# Fitting a helical minibinder to a DsrE family protein

This site on a DsrE family protein from Thermodesulfobium mixes greasy side chains with charged ones, across both strands and helices. A binder has to cover the isoleucines and aromatic rings, which gain from being shielded from water, without stranding the neighboring lysines, arginine and aspartate away from solvent or a partner.

Target sequence: MLYQIALHVKSCDTYRLGIAIDQVEKLYQKVSPGSISVIFLFTFEGIDLFYKRIVTEDLVKRMENLSTYGVKFKLVLPNAEKVKSDEYPFLDIIDAGLIELVKLYRSGYFYISI

Starting binder, 78 residues with two helices: DEEEEELSSEEEIEEFEVLFQAIDALFQSIFEMYEKELEENEDDGELGRELREELREMKKQYRKFRRKMEKKLRKLRQ

The predicted pose of the binder on its target:
Amino acid sequence: MLYQIALHVKSCDTYRLGIAIDQVEKLYQKVSPGSISVIFLFTFEGIDLFYKRIVTEDLVKRMENLSTYGVKFKLVLPNAEKVKSDEYPFLDIIDAGLIELVKLYRSGYFYISI
Amino acid sequence: DEEEEELSSEEEIEEFEVLFQAIDALFQSIFEMYEKELEENEDDGELGRELREELREMKKQYRKFRRKMEKKLRKLRQ
Repeated sequence: MLYQIALHVKSCDTYRLGIAIDQVEKLYQKVSPGSISVIFLFTFEGIDLFYKRIVTEDLVKRMENLSTYGVKFKLVLPNAEKVKSDEYPFLDIIDAGLIELVKLYRSGYFYISI
Repeated sequence: DEEEEELSSEEEIEEFEVLFQAIDALFQSIFEMYEKELEENEDDGELGRELREELREMKKQYRKFRRKMEKKLRKLRQ
């Protein structure tokens, strides 16, 4: 059985992001990776975590590691030219945040605002 | 067999309870985060209103989560 969580990151606050990452790491320590689907969606000021390089090196490495368990990280940026994908290989850059939120809602994701 | 073994009924219930507790802990950490930020920003009325609205919405999502999980758990236990 697959359970689905969407973490919507709307701020560039690394403290908030760190709490969310801590909890998702603990989640994957307790359950098999195939039993849960976790998506981080970065919109609004959350884009600045990557665009302005506010994320710490520690958080980048932890997000990279989580992506190996299947955690998805989506950055909503209508024109993706401003973020270098080779710096953040775990990022999936998409151009339509509202459509993605509707899709996640219709798929039964539990929505958590960060 | 080379395929993953299916869980027994008891193992399925235990895995679900661990998952339920883990997601519950995630929600509780988010509530604590918002509550701490509200305390720290008592004097900023606009930010405080926004944080209270977000917390209210998160508690609504949490109640939805709990109902769904409790219903599933009852079905697993028969």

None of these binders was made or tested, so every structure and binding effect here is a prediction. A script chose the mutations, applying each set to the best design so far, called the baseline.

1. Under A22M+S29H, predicted affinity fell sharply. On the binder's first helix, Ala22 had rested against target Leu27, and Ser29 had hydrogen-bonded to target Gln23. The variant could not be placed reliably on the target. Both replacements were bulkier, so crowding was plausible, though either could have been responsible.

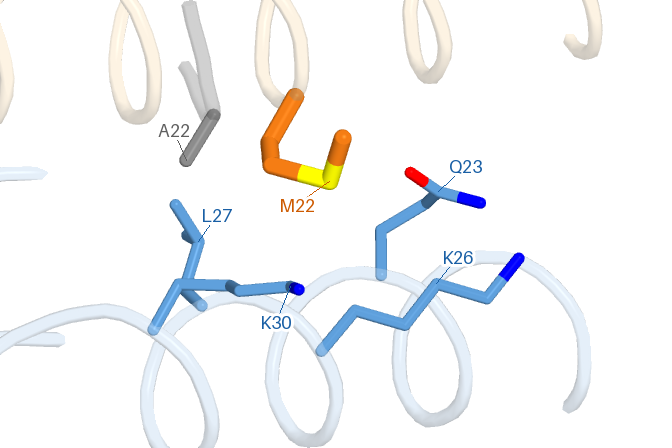
A22M near target Gln23, Lys26, Leu27 and Lys30, with the old side chain in gray, the new one in orange and target residues in blue. Throughout, dashed lines are the polar contacts of just the one model drawn; some don't hold up in repeat predictions, and the text doesn't count them.

2. With E15D+M33G, the binder was predicted to grip far more loosely than the baseline. In the first helix, Glu15 had only brushed target Ser32, while Met33 had lain against target Arg16 and Ile19. No dependable complex emerged. Glycine, which removes the side chain and tends to weaken helices, was the likelier culprit.

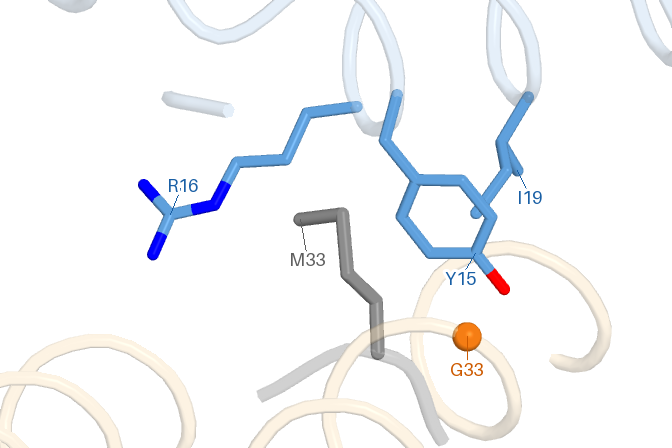
M33G beside target Tyr15, Arg16 and Ile19.

3. The L26E+F65S interface bound much worse in the model. Binder Leu26 had nestled among target Ile5, Gln23 and Ile112, and Phe65, on the second helix, had covered target Phe110. The new arrangement was uncertain, but both mutations put polar groups where hydrocarbon had met hydrocarbon, probably at a cost.

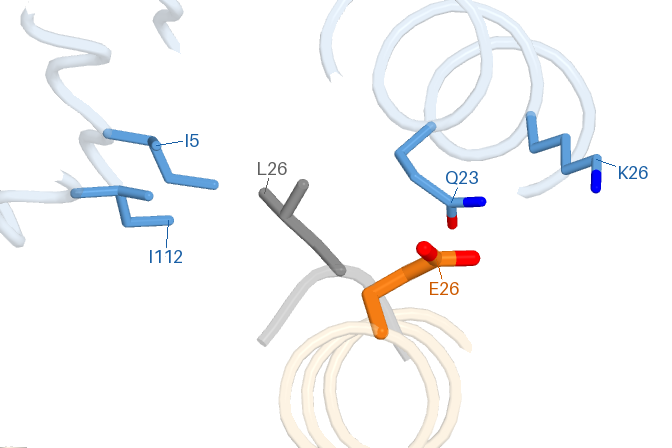
L26E overlaid on the earlier pose, with target Ile5, Gln23, Lys26 and Ile112.

4. Under L19V+S29G, computed affinity rose sharply. Binder Leu19 had touched target Tyr3 and Val31; valine kept Tyr3 and met Ile36 instead. Gly29 gave up the hydrogen bond to target Gln23 and merely grazed it and Ile19. Elsewhere, binder Ala22 took over from Val18 against target Lys30, binder Glu37 settled against target Tyr15 and Arg16, and binder Leu26 left target Ile5. Smaller residues may have let the helix seat better, though neither mutation was tried alone. This became the baseline.

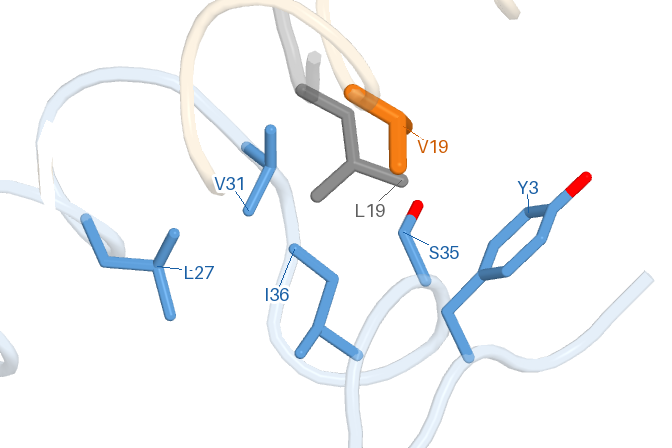
L19V among target Tyr3, Leu27, Val31, Ser35 and Ile36.

5. Once L26I was made, the modelled grip was far looser. Leucine had touched target Gln23 and Ile112, whereas isoleucine met Ala20 and Gln23, and the whole binder shifted. It gained contacts through Glu15 and Val18, but its Val19 and Ile23 both lost target Ile36. As the two side chains are isomers, shape probably mattered: isoleucine branches closer to the backbone.

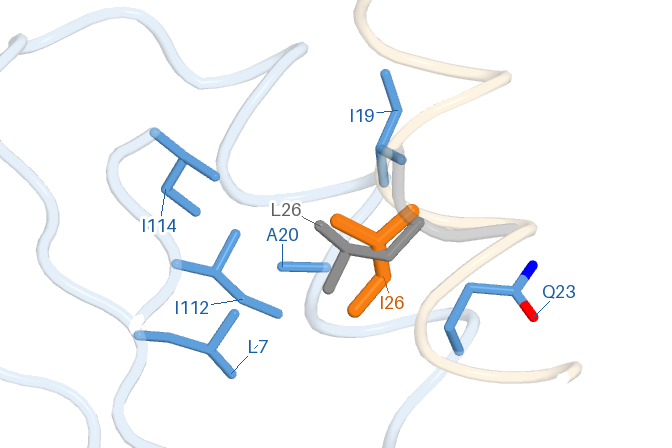
L26I with the old binder overlaid on the new pose, near target Ala20, Gln23 and Ile112.

6. The S9T variant was predicted to bind much as before. Neither serine nor threonine at this first-helix position made lasting contact with the target, so the extra methyl group had little to act on. The baseline stayed.

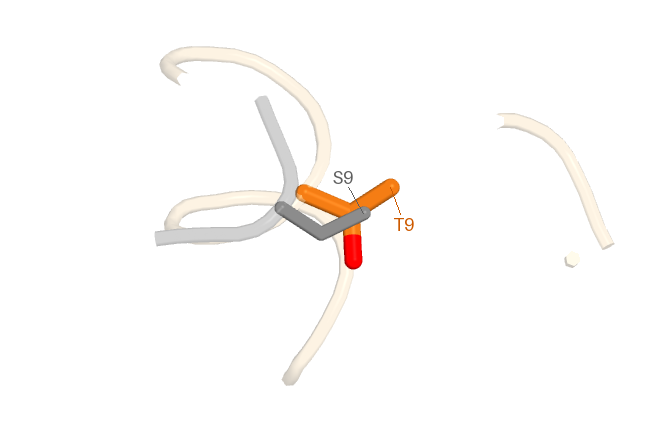
S9T, with no target residue near enough to draw.

7. V18S+M33F sent predicted affinity steeply down. Binder Val18 had only skimmed target Lys30 and Val31, while Met33 had leaned on target Arg16 and Ile19. No trustworthy placement was found. A rigid ring may have fitted poorly where a flexible chain had been, although the serine could have contributed.

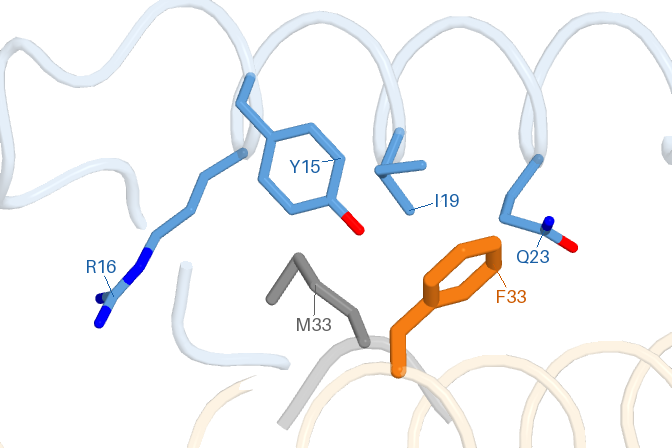
M33F overlaid on the earlier pose, with target Tyr15, Arg16, Ile19 and Gln23.

8. With I30D+E37A, the binder was expected to hold far more weakly. Its Ile30 had sat on target Ile112, and its Glu37 had formed a salt bridge with target Arg16, despite the like charge of nearby Asp13. The complex was left unresolved. Pressing a carboxylate against a greasy strand and removing a charge pair could each have hurt.

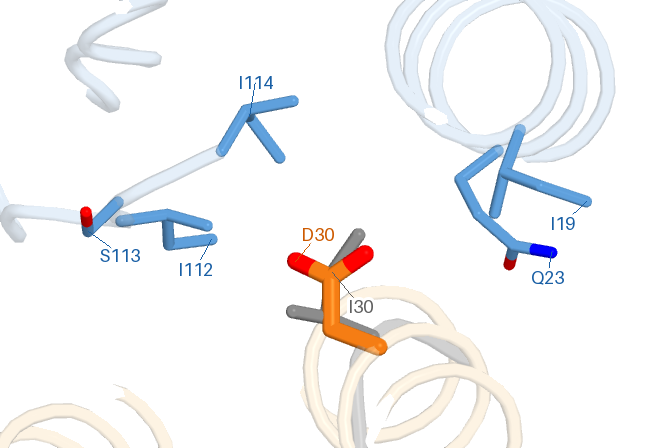
I30D overlaid on the earlier pose, near target Ile19, Gln23, Ile112 and Ile114.

9. For L26Y, the computed interface was much worse. Leucine's fit against target Gln23 and Ile112 gave way to no clear binding mode. Tyrosine was probably too large for the space. Together with the isoleucine result, this suggested a position with strict demands on shape.

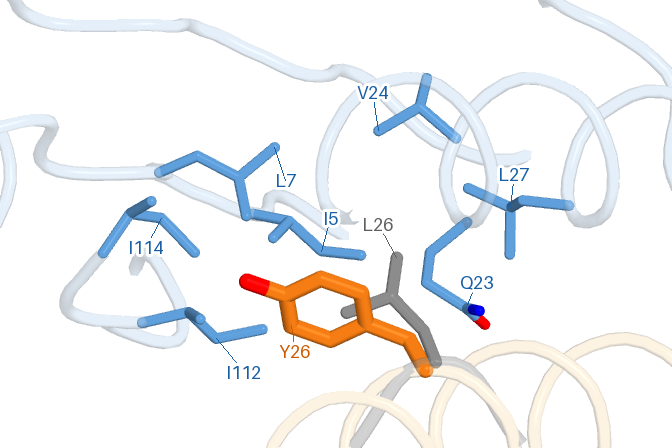
L26Y overlaid on the earlier pose, surrounded by target Ile5, Leu7, Gln23, Leu27 and Ile112.

10. Under V18A+L26E, modelled affinity dropped steeply, and the binder's position was uncertain. Its Val18 had been marginal, while Leu26 had been seated against target Gln23 and Ile112. Glutamate at 26 had now accompanied large losses with different partners, implicating the charge without isolating it.

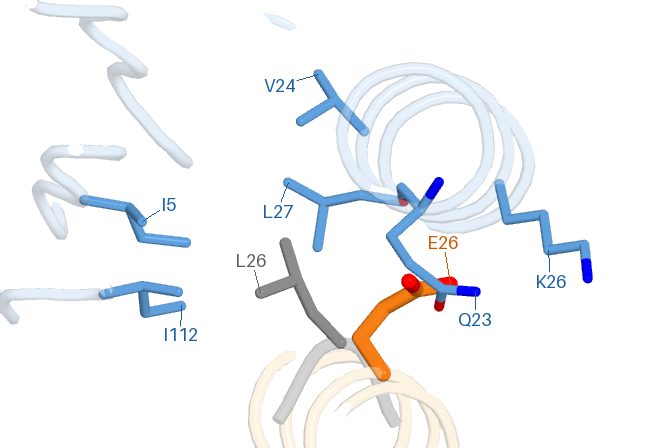
L26E overlaid on the earlier pose, near target Ile5, Gln23, Leu27 and Ile112.

11. Once F65M was made, the binder was predicted to grip more tightly. Methionine kept phenylalanine's contact with target Phe110, and binder Ile23 and Phe27 now reached that ring too. Binder Leu26 regained target Ile5, while binder Glu37 lost target Tyr15. The slimmer, flexible side chain may have let both helices close around Phe110. This became the baseline.

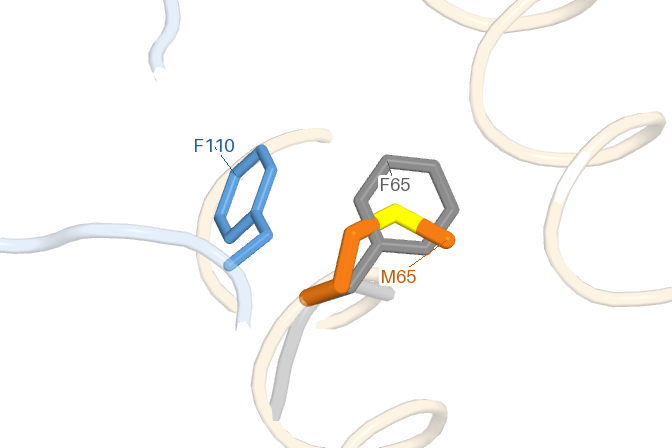
F65M against target Phe110.

12. The F16T+E37L interface bound worse in the prediction. Thr16 hardly reached target Tyr3, which Phe16 had covered, although binder Phe20 moved in. Leu37 lay against target Tyr15 and Arg16 but could not form the salt bridge. Binder Leu26, Phe27 and Met69 also lost target Ile5, Phe110 and Tyr3, respectively. Escaping the repulsion from target Asp13 apparently did not repay these combined losses.

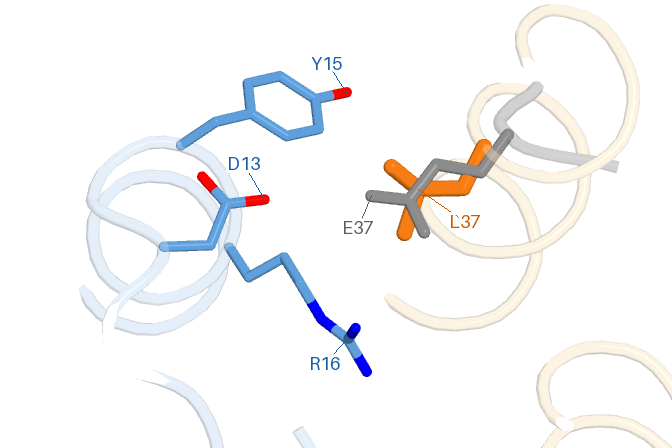
E37L beside target Asp13, Tyr15 and Arg16.

13. Under E15K, predicted affinity hardly moved. Neither glutamate nor lysine at this binder position engaged the target consistently, which probably explained why a charge reversal mattered so little. It was not kept.

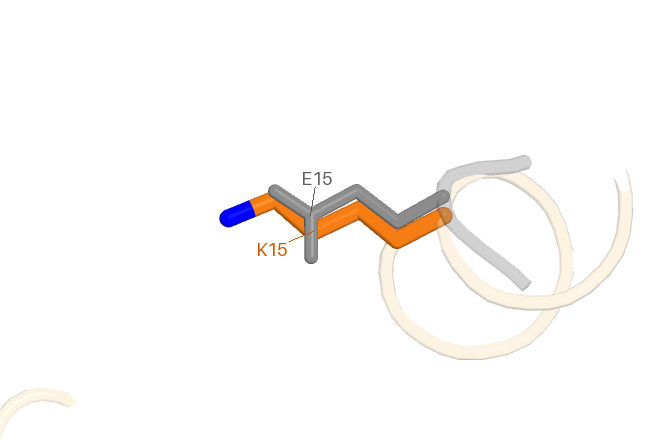
E15K, with no target residue close enough to show.

14. With A25S+E46K, the modelled grip was about as tight as the baseline's. Binder Ala25 had grazed target Gln23 and Lys30, and serine added a hydrogen bond to Lys30. Position 46, on the second helix, stayed clear of the target, while binder Leu26 traded target Ile5 for Leu27. The new bond may have offered little over bonds to water. Neither mutation was retained.

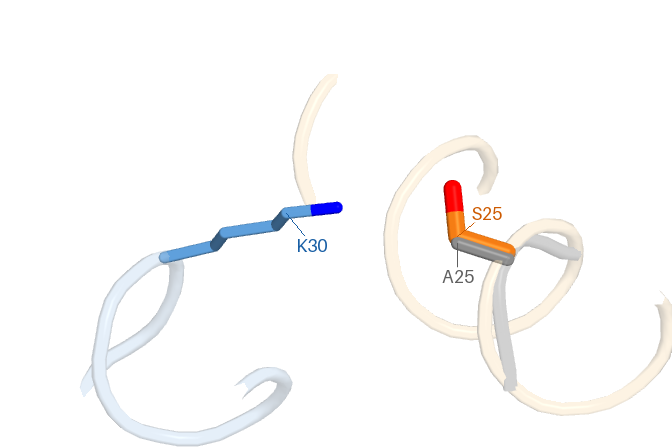
A25S next to target Lys30.

15. For E3L+Q61N, the interface was predicted to bind worse. Binder position 3, in a loop, had no stable target contact either way. On the second helix, Gln61 had rested on target Tyr111, which the shorter asparagine no longer reached. Binder Tyr62 picked up target Phe110, and binder Leu26 exchanged target Ile5 for Val24 and Leu27. The lost reach was the more direct explanation, though it was not tested alone.

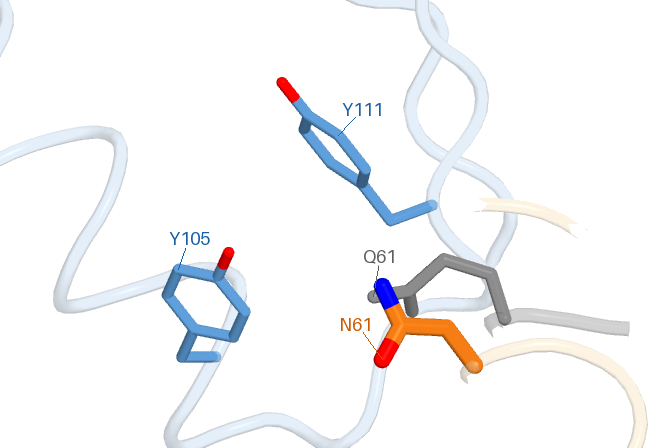
Q61N near target Tyr105 and Tyr111.

16. M33Q+Q61E lowered computed affinity greatly, leaving no credible docked structure. Binder Met33 had contacted target Arg16 and Ile19, and binder Gln61 had contacted target Tyr111. Both replacements roughly preserved length, so the added polarity at 33, the charge at 61, or both were probably to blame.

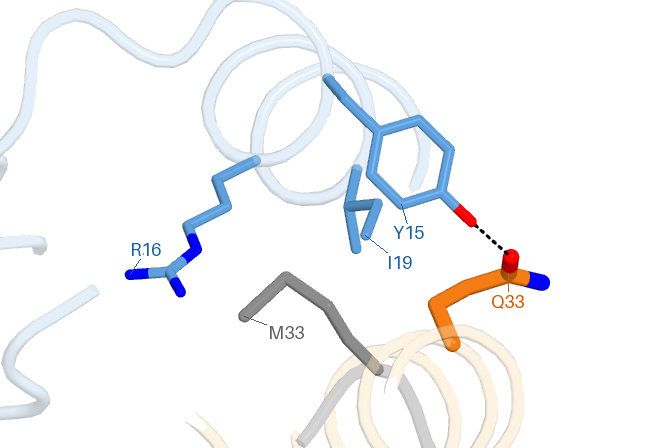
M33Q beside target Tyr15, Arg16 and Ile19.

17. Once V18I was made, the expected grip was essentially unchanged. Like valine, isoleucine only brushed target Lys30 and Val31, so the extra carbon seemed to find nothing to fill at this edge. The baseline stayed.

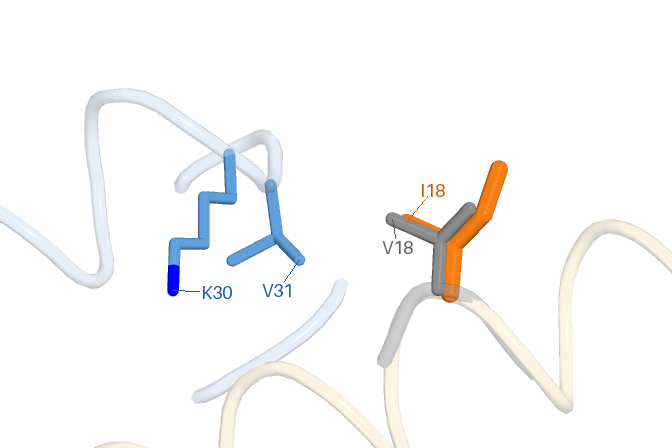
V18I near target Lys30 and Val31.

The best design overall carried L19V+S29G+F65M. It was predicted to bind far better than the start, with a confidently modelled interface.

Final sequence: DEEEEELSSEEEIEEFEVVFQAIDALFQGIFEMYEKELEENEDDGELGRELREELREMKKQYRKMRRKMEKKLRKLRQ

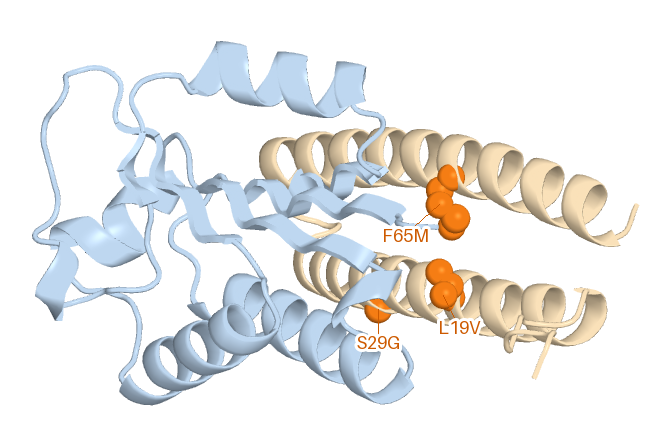
The final complex, with the target in pale blue, the binder in pale orange and the side chains that differ from the start as orange spheres.

The predictions favor a closely fitted hydrophobic face over the target's strands. Binder Phe16, Val19 and Ile23 covered the patch formed by target Tyr3, Ile5 and Ile36, while binder Leu26, Phe27, Ile30 and Met58 gathered around target Ile112. The clearest preferences, from single mutations, were leucine over isoleucine or tyrosine at 26, and methionine over phenylalanine at 65, against target Phe110. Paired mutations gave more tentative support to valine at 19, small residues at 22 and 29, methionine at 33 and glutamine at 61.

Polar partners completed the interface. Binder Glu37 paired with target Arg16, and binder Glu54 with target Lys10, while binder Tyr34 and Glu54 hydrogen-bonded to target Ser113; of these binder positions, only 37 was varied. The models argue against charges at 26 or 30, extra bulk along the closely seated first helix, and shortening side chains that reach target Tyr3 or Tyr111. Single changes at the peripheral binder positions 9, 15 and 18 made little predicted difference.